Scientist: The target is a single-stranded DNA-binding protein from Pseudomonadota: MASGFQTFVGSGNLTRDAESRQVGEAEVAKYSIAINGRKDRVLFLDCEQWRPGGVLPYLTKGTSVIVQGELELQTWEKDGQQRSKMVLNVNRLQLNGGRPKRDEAEEFAEFSR

The starting minibinder is: MNEFLEEALEQFLEEAREEYDDPEELAEVERQLREAFEAGDEAINEEDGANNFGFLINRIPGEPPLILIADDDDSSEAFQEALMEYLERLAQ

This is the structural model for those sequences.
């Protein structure tokens, strides 16, 4: 049987304010993040986040986030041509790369050094 | 490990336990998941200013898992090409 897991984890900065729209009864946030490597390398990743809730007001240009989700190749037709792009369907988002609660011990160790 | 990554890892481990009945396959998937998330955590903690990263875990049947992490020596073009090739094969 074919089996597999797919996840993408990345951190980056929003390139512009997130846009939202209503699809049925659900709200969908759409945004793009710039994932910067060293030496000016950049990957631009389009993201969709369903039911963003309270995080939406914080998804503004320049905001730093860590995202986890599943990559999808979206396809559509325009003027008789097929078009496609890579989109991250966001499952989890954290603002400003915040510290996990388990990092209390790790943070303490850093402080004690 | 970063709490965000820890929570994500735990969710994937739970999904793996529900999807794989074979203990040997499950153990290997769990090992690969832990390895990928540890690599991602390590990338986020590098001192030389590269605070952004990306990686992908997947298993295409008959192929080794694909783990991609952006760093100083990788071209962003190569990283994007690998992602597109993977997504195209997945769509088949």

Where do they meet?

Colleague: The binder's first strand and the loop before it pair with the target strand running through T7, V9 and S11. The binder's first helix lies against target I66, Q68 and R92, and its third covers target F8, L43, L71 and M86. These structures and all the binding outcomes are computational estimates, and none has been measured.

Scientist: The first trial changes the binder from E to P at position 10. What happens?

Colleague: Predicted affinity stays about level. Neither residue makes lasting contact with the target. Proline usually disturbs a helix, but here in the first helix it brings no clear penalty. The starting design remains the parent sequence.

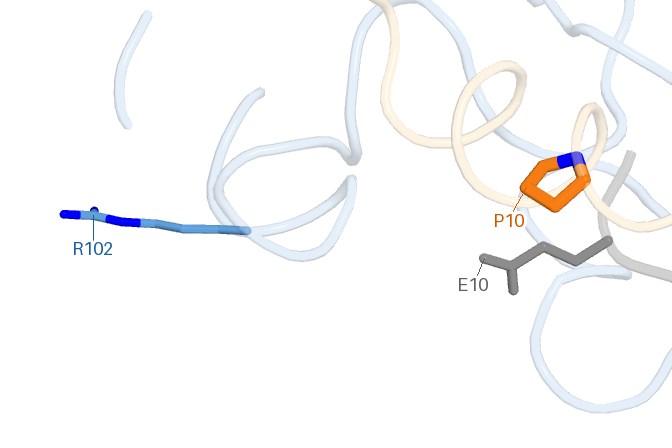
E to P at position 10 near target R102, with the old side chain gray, the new one orange and target residues blue. The close-ups each come from a single predicted structure, whose polar contacts are dashed; the description keeps to bonds found in a majority of the models.

Scientist: What about Y to S at position 20?

Colleague: Again, predicted affinity hardly moves. This loop position stays clear of the target with either side chain, so removing the ring costs no direct contact. The mutation is not kept.

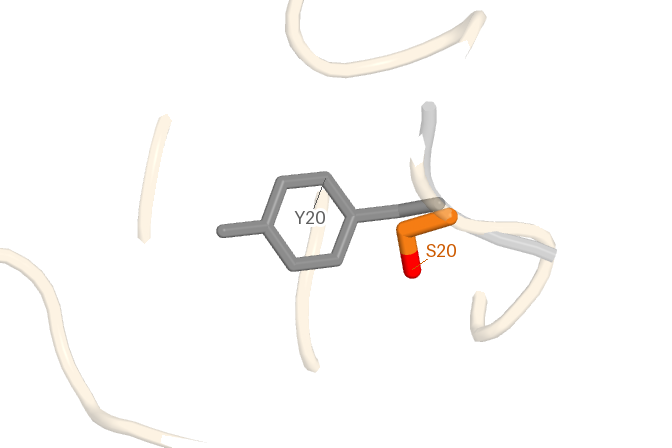
Y to S at position 20, with the old binder laid onto the new pose and no target residue close enough to draw.

Scientist: And E to L at position 3?

Colleague: That is expected to leave affinity essentially unchanged. The glutamate, early in the first helix, only grazes target R99, and leucine finds no stable partner. The parent sequence stands.

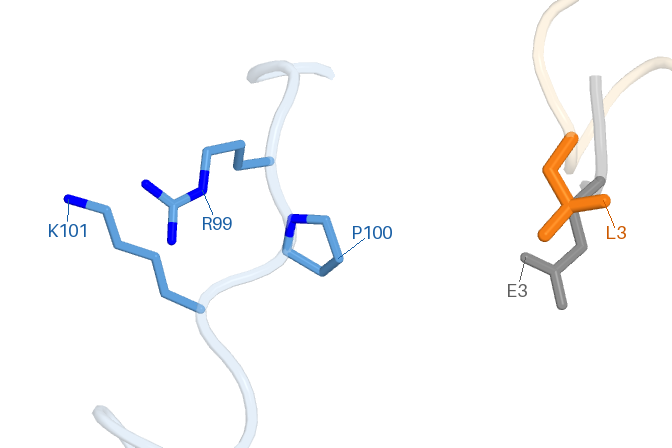
E to L at position 3, with target R99, P100 and K101.

Scientist: How does D to Y at position 48 fare?

Colleague: Predicted affinity falls, and the variant's placement on the target is uncertain. The aspartate has no regular target partner, so lost contacts don't explain it. A bulky ring might disturb this binder loop, but that is conjecture. The mutation is dropped.

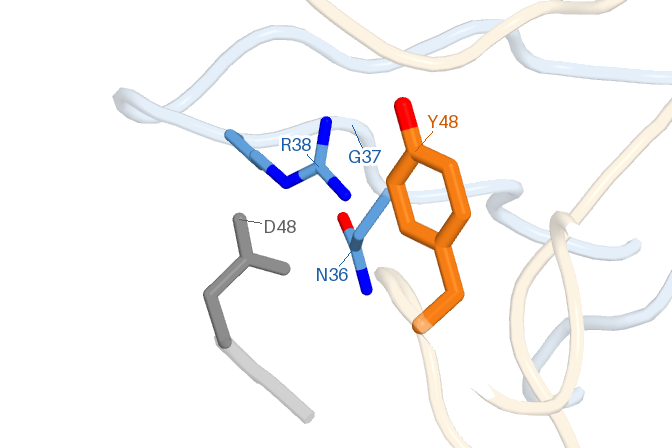
D to Y at position 48, with the variant laid onto the earlier pose beside target N36, G37 and R38.

Scientist: What does N to V at position 58 do?

Colleague: It is expected to enhance affinity. In the pairing strand, asparagine rests against target Q6, whereas valine only brushes F5 and Q6. Binder N52 gains hydrogen bonds to target N36, while binder D72 lets go of target R38 and R41. Valine's branched side chain favors strands, so it may help by steadying the binder's shape. This becomes the parent sequence.

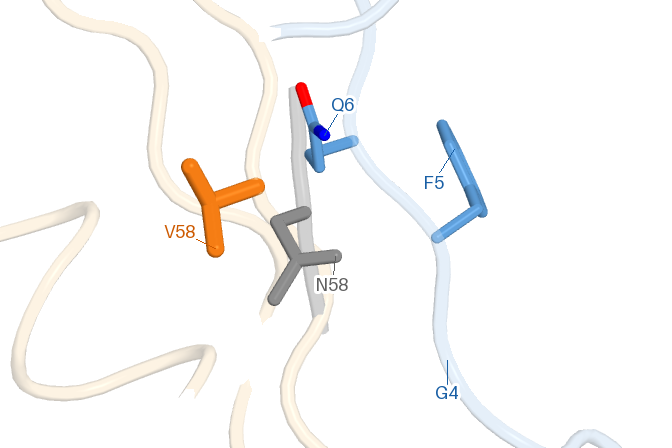
N to V at position 58, with target G4, F5 and Q6.

Scientist: Suppose we combine F to L at position 4 with F to M at position 53.

Colleague: Predicted affinity falls sharply. Binder F4 spreads over target I66 to Q68 and R92 to Q94, and the smaller leucine loses V67 and Q94. Binder F53 lies along target V9, G10 and S11, hydrogen bonding to S11 through its backbone. Methionine gives that up and moves toward target I35, G37, R41 and L43. Broad rings probably suit these surfaces, but either mutation could be responsible, and neither is kept.

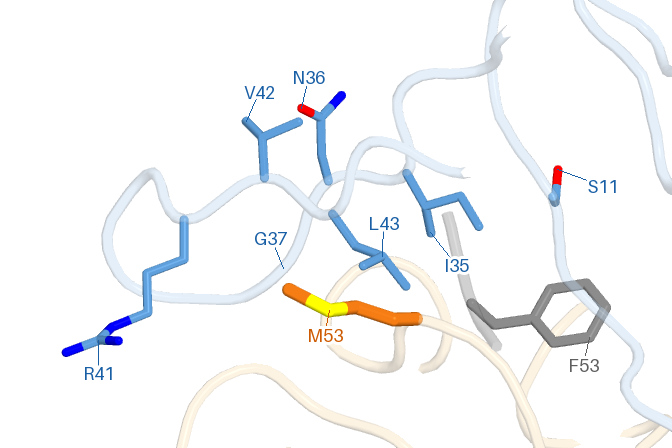
F to M at position 53, with target S11, I35, N36, G37, R41, V42 and L43.

Scientist: What comes of I to S at position 57?

Colleague: It is expected to reduce affinity greatly, though the complex can no longer be modelled reliably. Isoleucine pairs its backbone with target T7 and presses its side chain against that residue. Small, polar serine probably offers less cover and less support for the strand. Isoleucine stays.

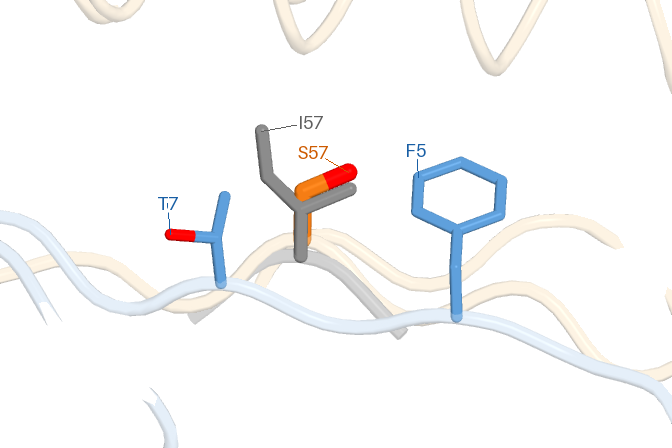
I to S at position 57, with target F5 and T7.

Scientist: And F to W at position 55?

Colleague: Predicted affinity falls. Both residues sit in the pairing strand, share a backbone hydrogen bond with target V9 and lean on its side chain. The contacts therefore don't explain the loss, though the larger ring may fit less comfortably. The parent sequence keeps phenylalanine.

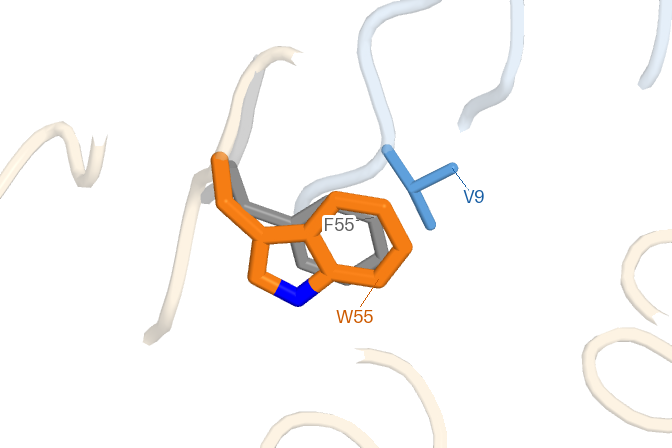
F to W at position 55, with target V9.

Scientist: Where does L to S at position 66 lead?

Colleague: Predicted affinity rises. Neither residue, in the binder's second strand, engages the target, so any effect is presumably indirect. Binder L5 now meets target V9, binder L33 meets target F5, and binder E19 hydrogen bonds to target S3. Other contacts fade, including binder N52's hydrogen bonds to target N36, so the cause is unclear. S66 joins V58 in the parent sequence.

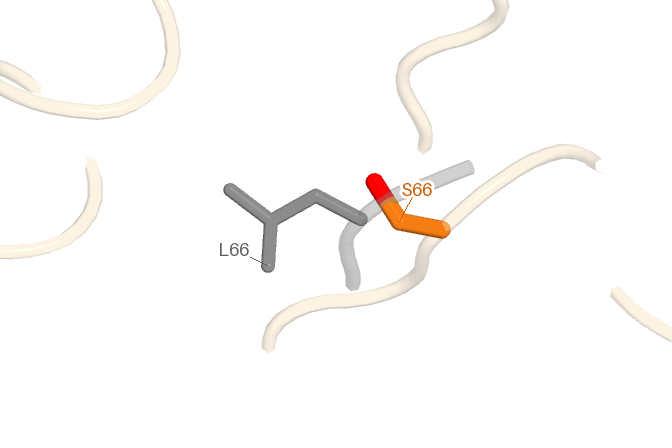
L to S at position 66, with no target residue close enough to draw.

Scientist: What about N to G at position 51?

Colleague: This mutation is expected to reduce affinity. Asparagine skims target G37 and glycine skims target S11, but the new contacts of binder L5, E19 and L33 disappear as others form. Glycine may loosen the loop leading into the pairing strand. It is not carried forward.

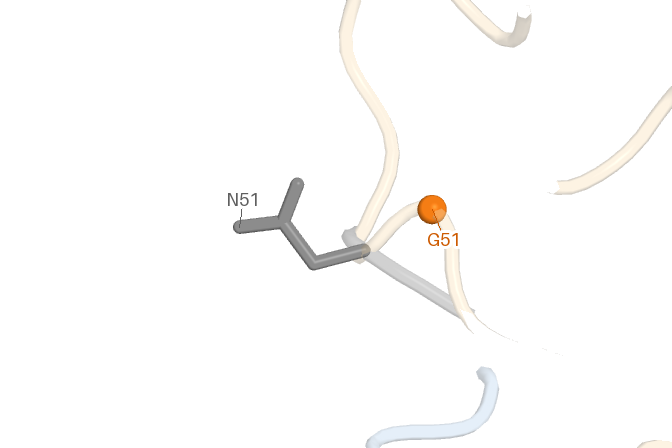
N to G at position 51, with the old binder laid onto the new pose and no target residue close enough to draw.

Scientist: How about F to R at position 55?

Colleague: Predicted affinity falls steeply. The backbone hydrogen bond with target V9 survives, but the side-chain contact goes. A flexible, charged arginine is probably a poor partner for that nonpolar valine, and the parent sequence is unchanged.

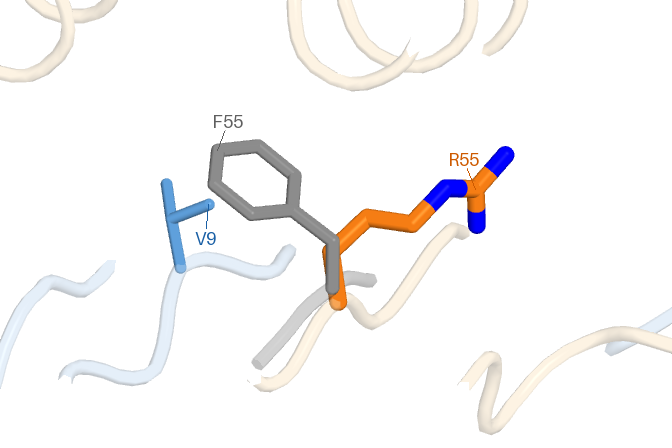
F to R at position 55, with target V9.

Scientist: What follows from A to Q at position 8 together with F to W at position 37?

Colleague: The pair is expected to reduce affinity substantially. In the first helix, alanine touches target Q68, and glutamine reaches R92 as well. In the second, phenylalanine grazes target T7, while tryptophan settles against V9. However, binder F4 loses target V67 and Q68, and binder L5 loses V9. The added bulk may displace the first helix, though the mutations' effects can't be separated. Both are discarded.

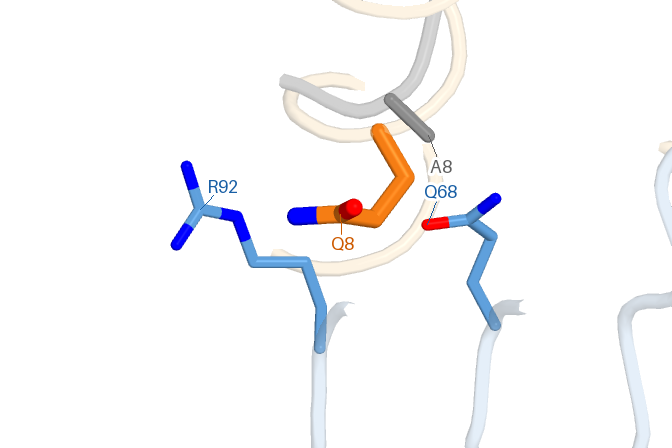
A to Q at position 8, with target Q68 and R92.

Scientist: And V to S at position 58?

Colleague: Here predicted affinity falls. Serine sits against target Q6 more closely than valine, much as asparagine does, but binder F12, L33 and I57 all lose touch with target F5. Valine outperforms both polar residues, suggesting that strand support matters more here than contact with Q6. V58 stays.

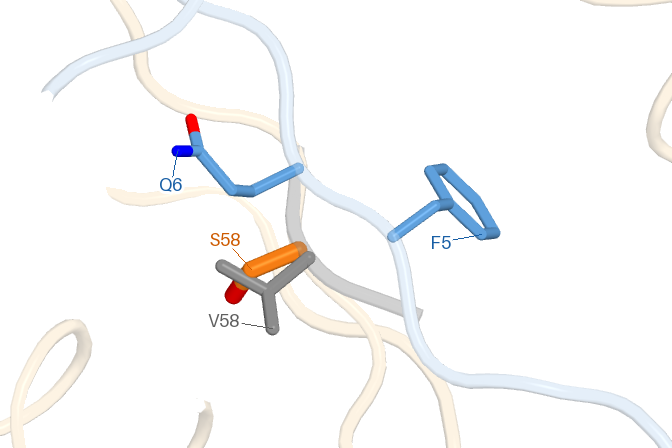
V to S at position 58, with target F5 and Q6.

Scientist: What does F to W at position 55 do now that the parent sequence carries S66?

Colleague: It is again expected to reduce affinity. Tryptophan preserves the backbone bond and side-chain contact with target V9, while binder F12 leaves target F5 and binder Q80 gains target M86. The repeated result suggests that phenylalanine's size fits better, and it remains.

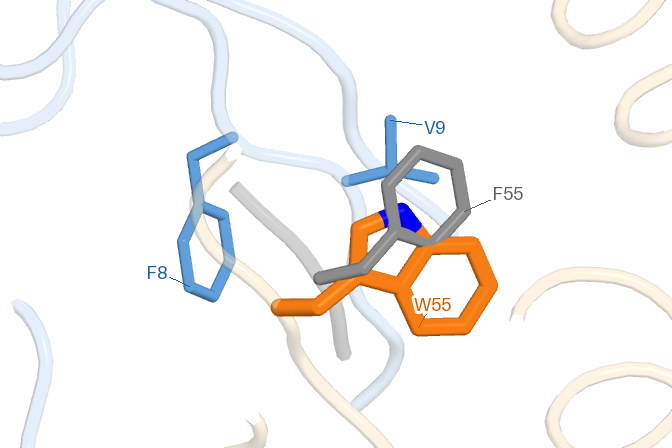
F to W at position 55, with target F8 and V9.

Scientist: Take R to H at position 59 with P to L at position 65. What is the result?

Colleague: Predicted affinity rises. At the end of the pairing strand, histidine keeps arginine's backbone bond and side-chain contact with target F5. Loop position 65 stays off the target with either residue. Elsewhere, binder N2 and N52 gain hydrogen bonds to target Q94 and S11 respectively, and binder F37 replaces L5 against target V9. The binder may seat itself better, but neither mutation can be credited alone. Both enter the parent sequence.

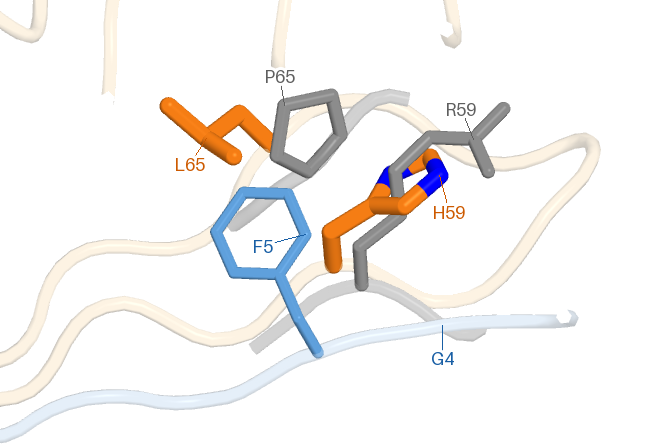
R to H at position 59 and P to L at position 65, with target G4 and F5.

Scientist: What about F to H at position 55 with L to I at position 90?

Colleague: Together they are expected to reduce affinity. Histidine keeps the backbone bond to target V9 but loses the side-chain contact. In the third helix, isoleucine just reaches target S3, where leucine has no partner. Binder L56 also loses target F8, and binder Y86 its hydrogen bond to target G4. A more polar ring beside V9 is a plausible cause, although I90 could contribute. Neither is kept.

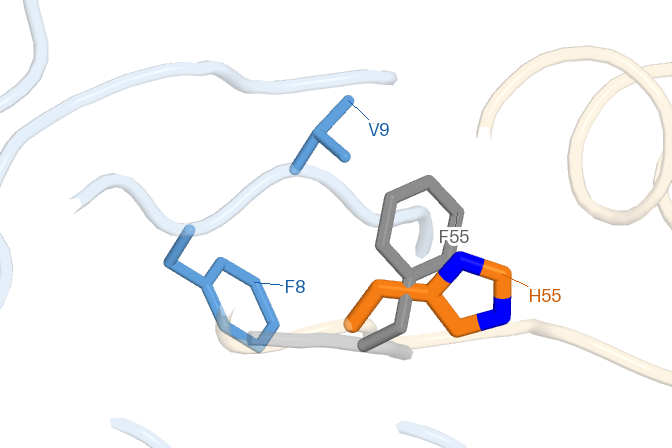
F to H at position 55, with target F8 and V9.

Scientist: Which design comes out best overall?

Colleague: The one carrying V58, H59, L65 and S66. Its predicted affinity is far above the starting design's, and its interface is modelled with confidence: MNEFLEEALEQFLEEAREEYDDPEELAEVERQLREAFEAGDEAINEEDGANNFGFLIVHIPGEPLSILIADDDDSSEAFQEALMEYLERLAQ

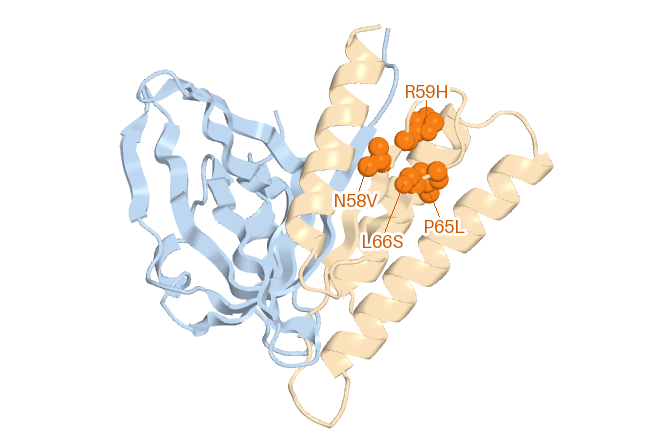
The final complex, with the target pale blue, the binder pale orange and side chains that differ from the start as orange spheres.

Scientist: So what does this target want from a binder?

Colleague: The predictions favor strand pairing, with binder F53, F55, I57 and H59 bonding through their backbones to target S11, V9, T7 and F5. They favor phenylalanine at 55, isoleucine at 57 and valine at 58, all nonpolar and comfortable in a strand. Keeping F4 and F53 also looks prudent, although they are only changed together. Around that core, binder F79, L83 and M84 cover the nonpolar patch of target F8, L43, L71, L73 and M86, while binder Q11 and N52 supply hydrogen bonds to target R92, S11 and N36. Away from the interface, they favor S66, and L65 in company with H59.

The predictions argue against oversized or charged residues at 55, serine at 57 or 58, tyrosine at 48, glycine at 51, and enlarging 8 and 37 together.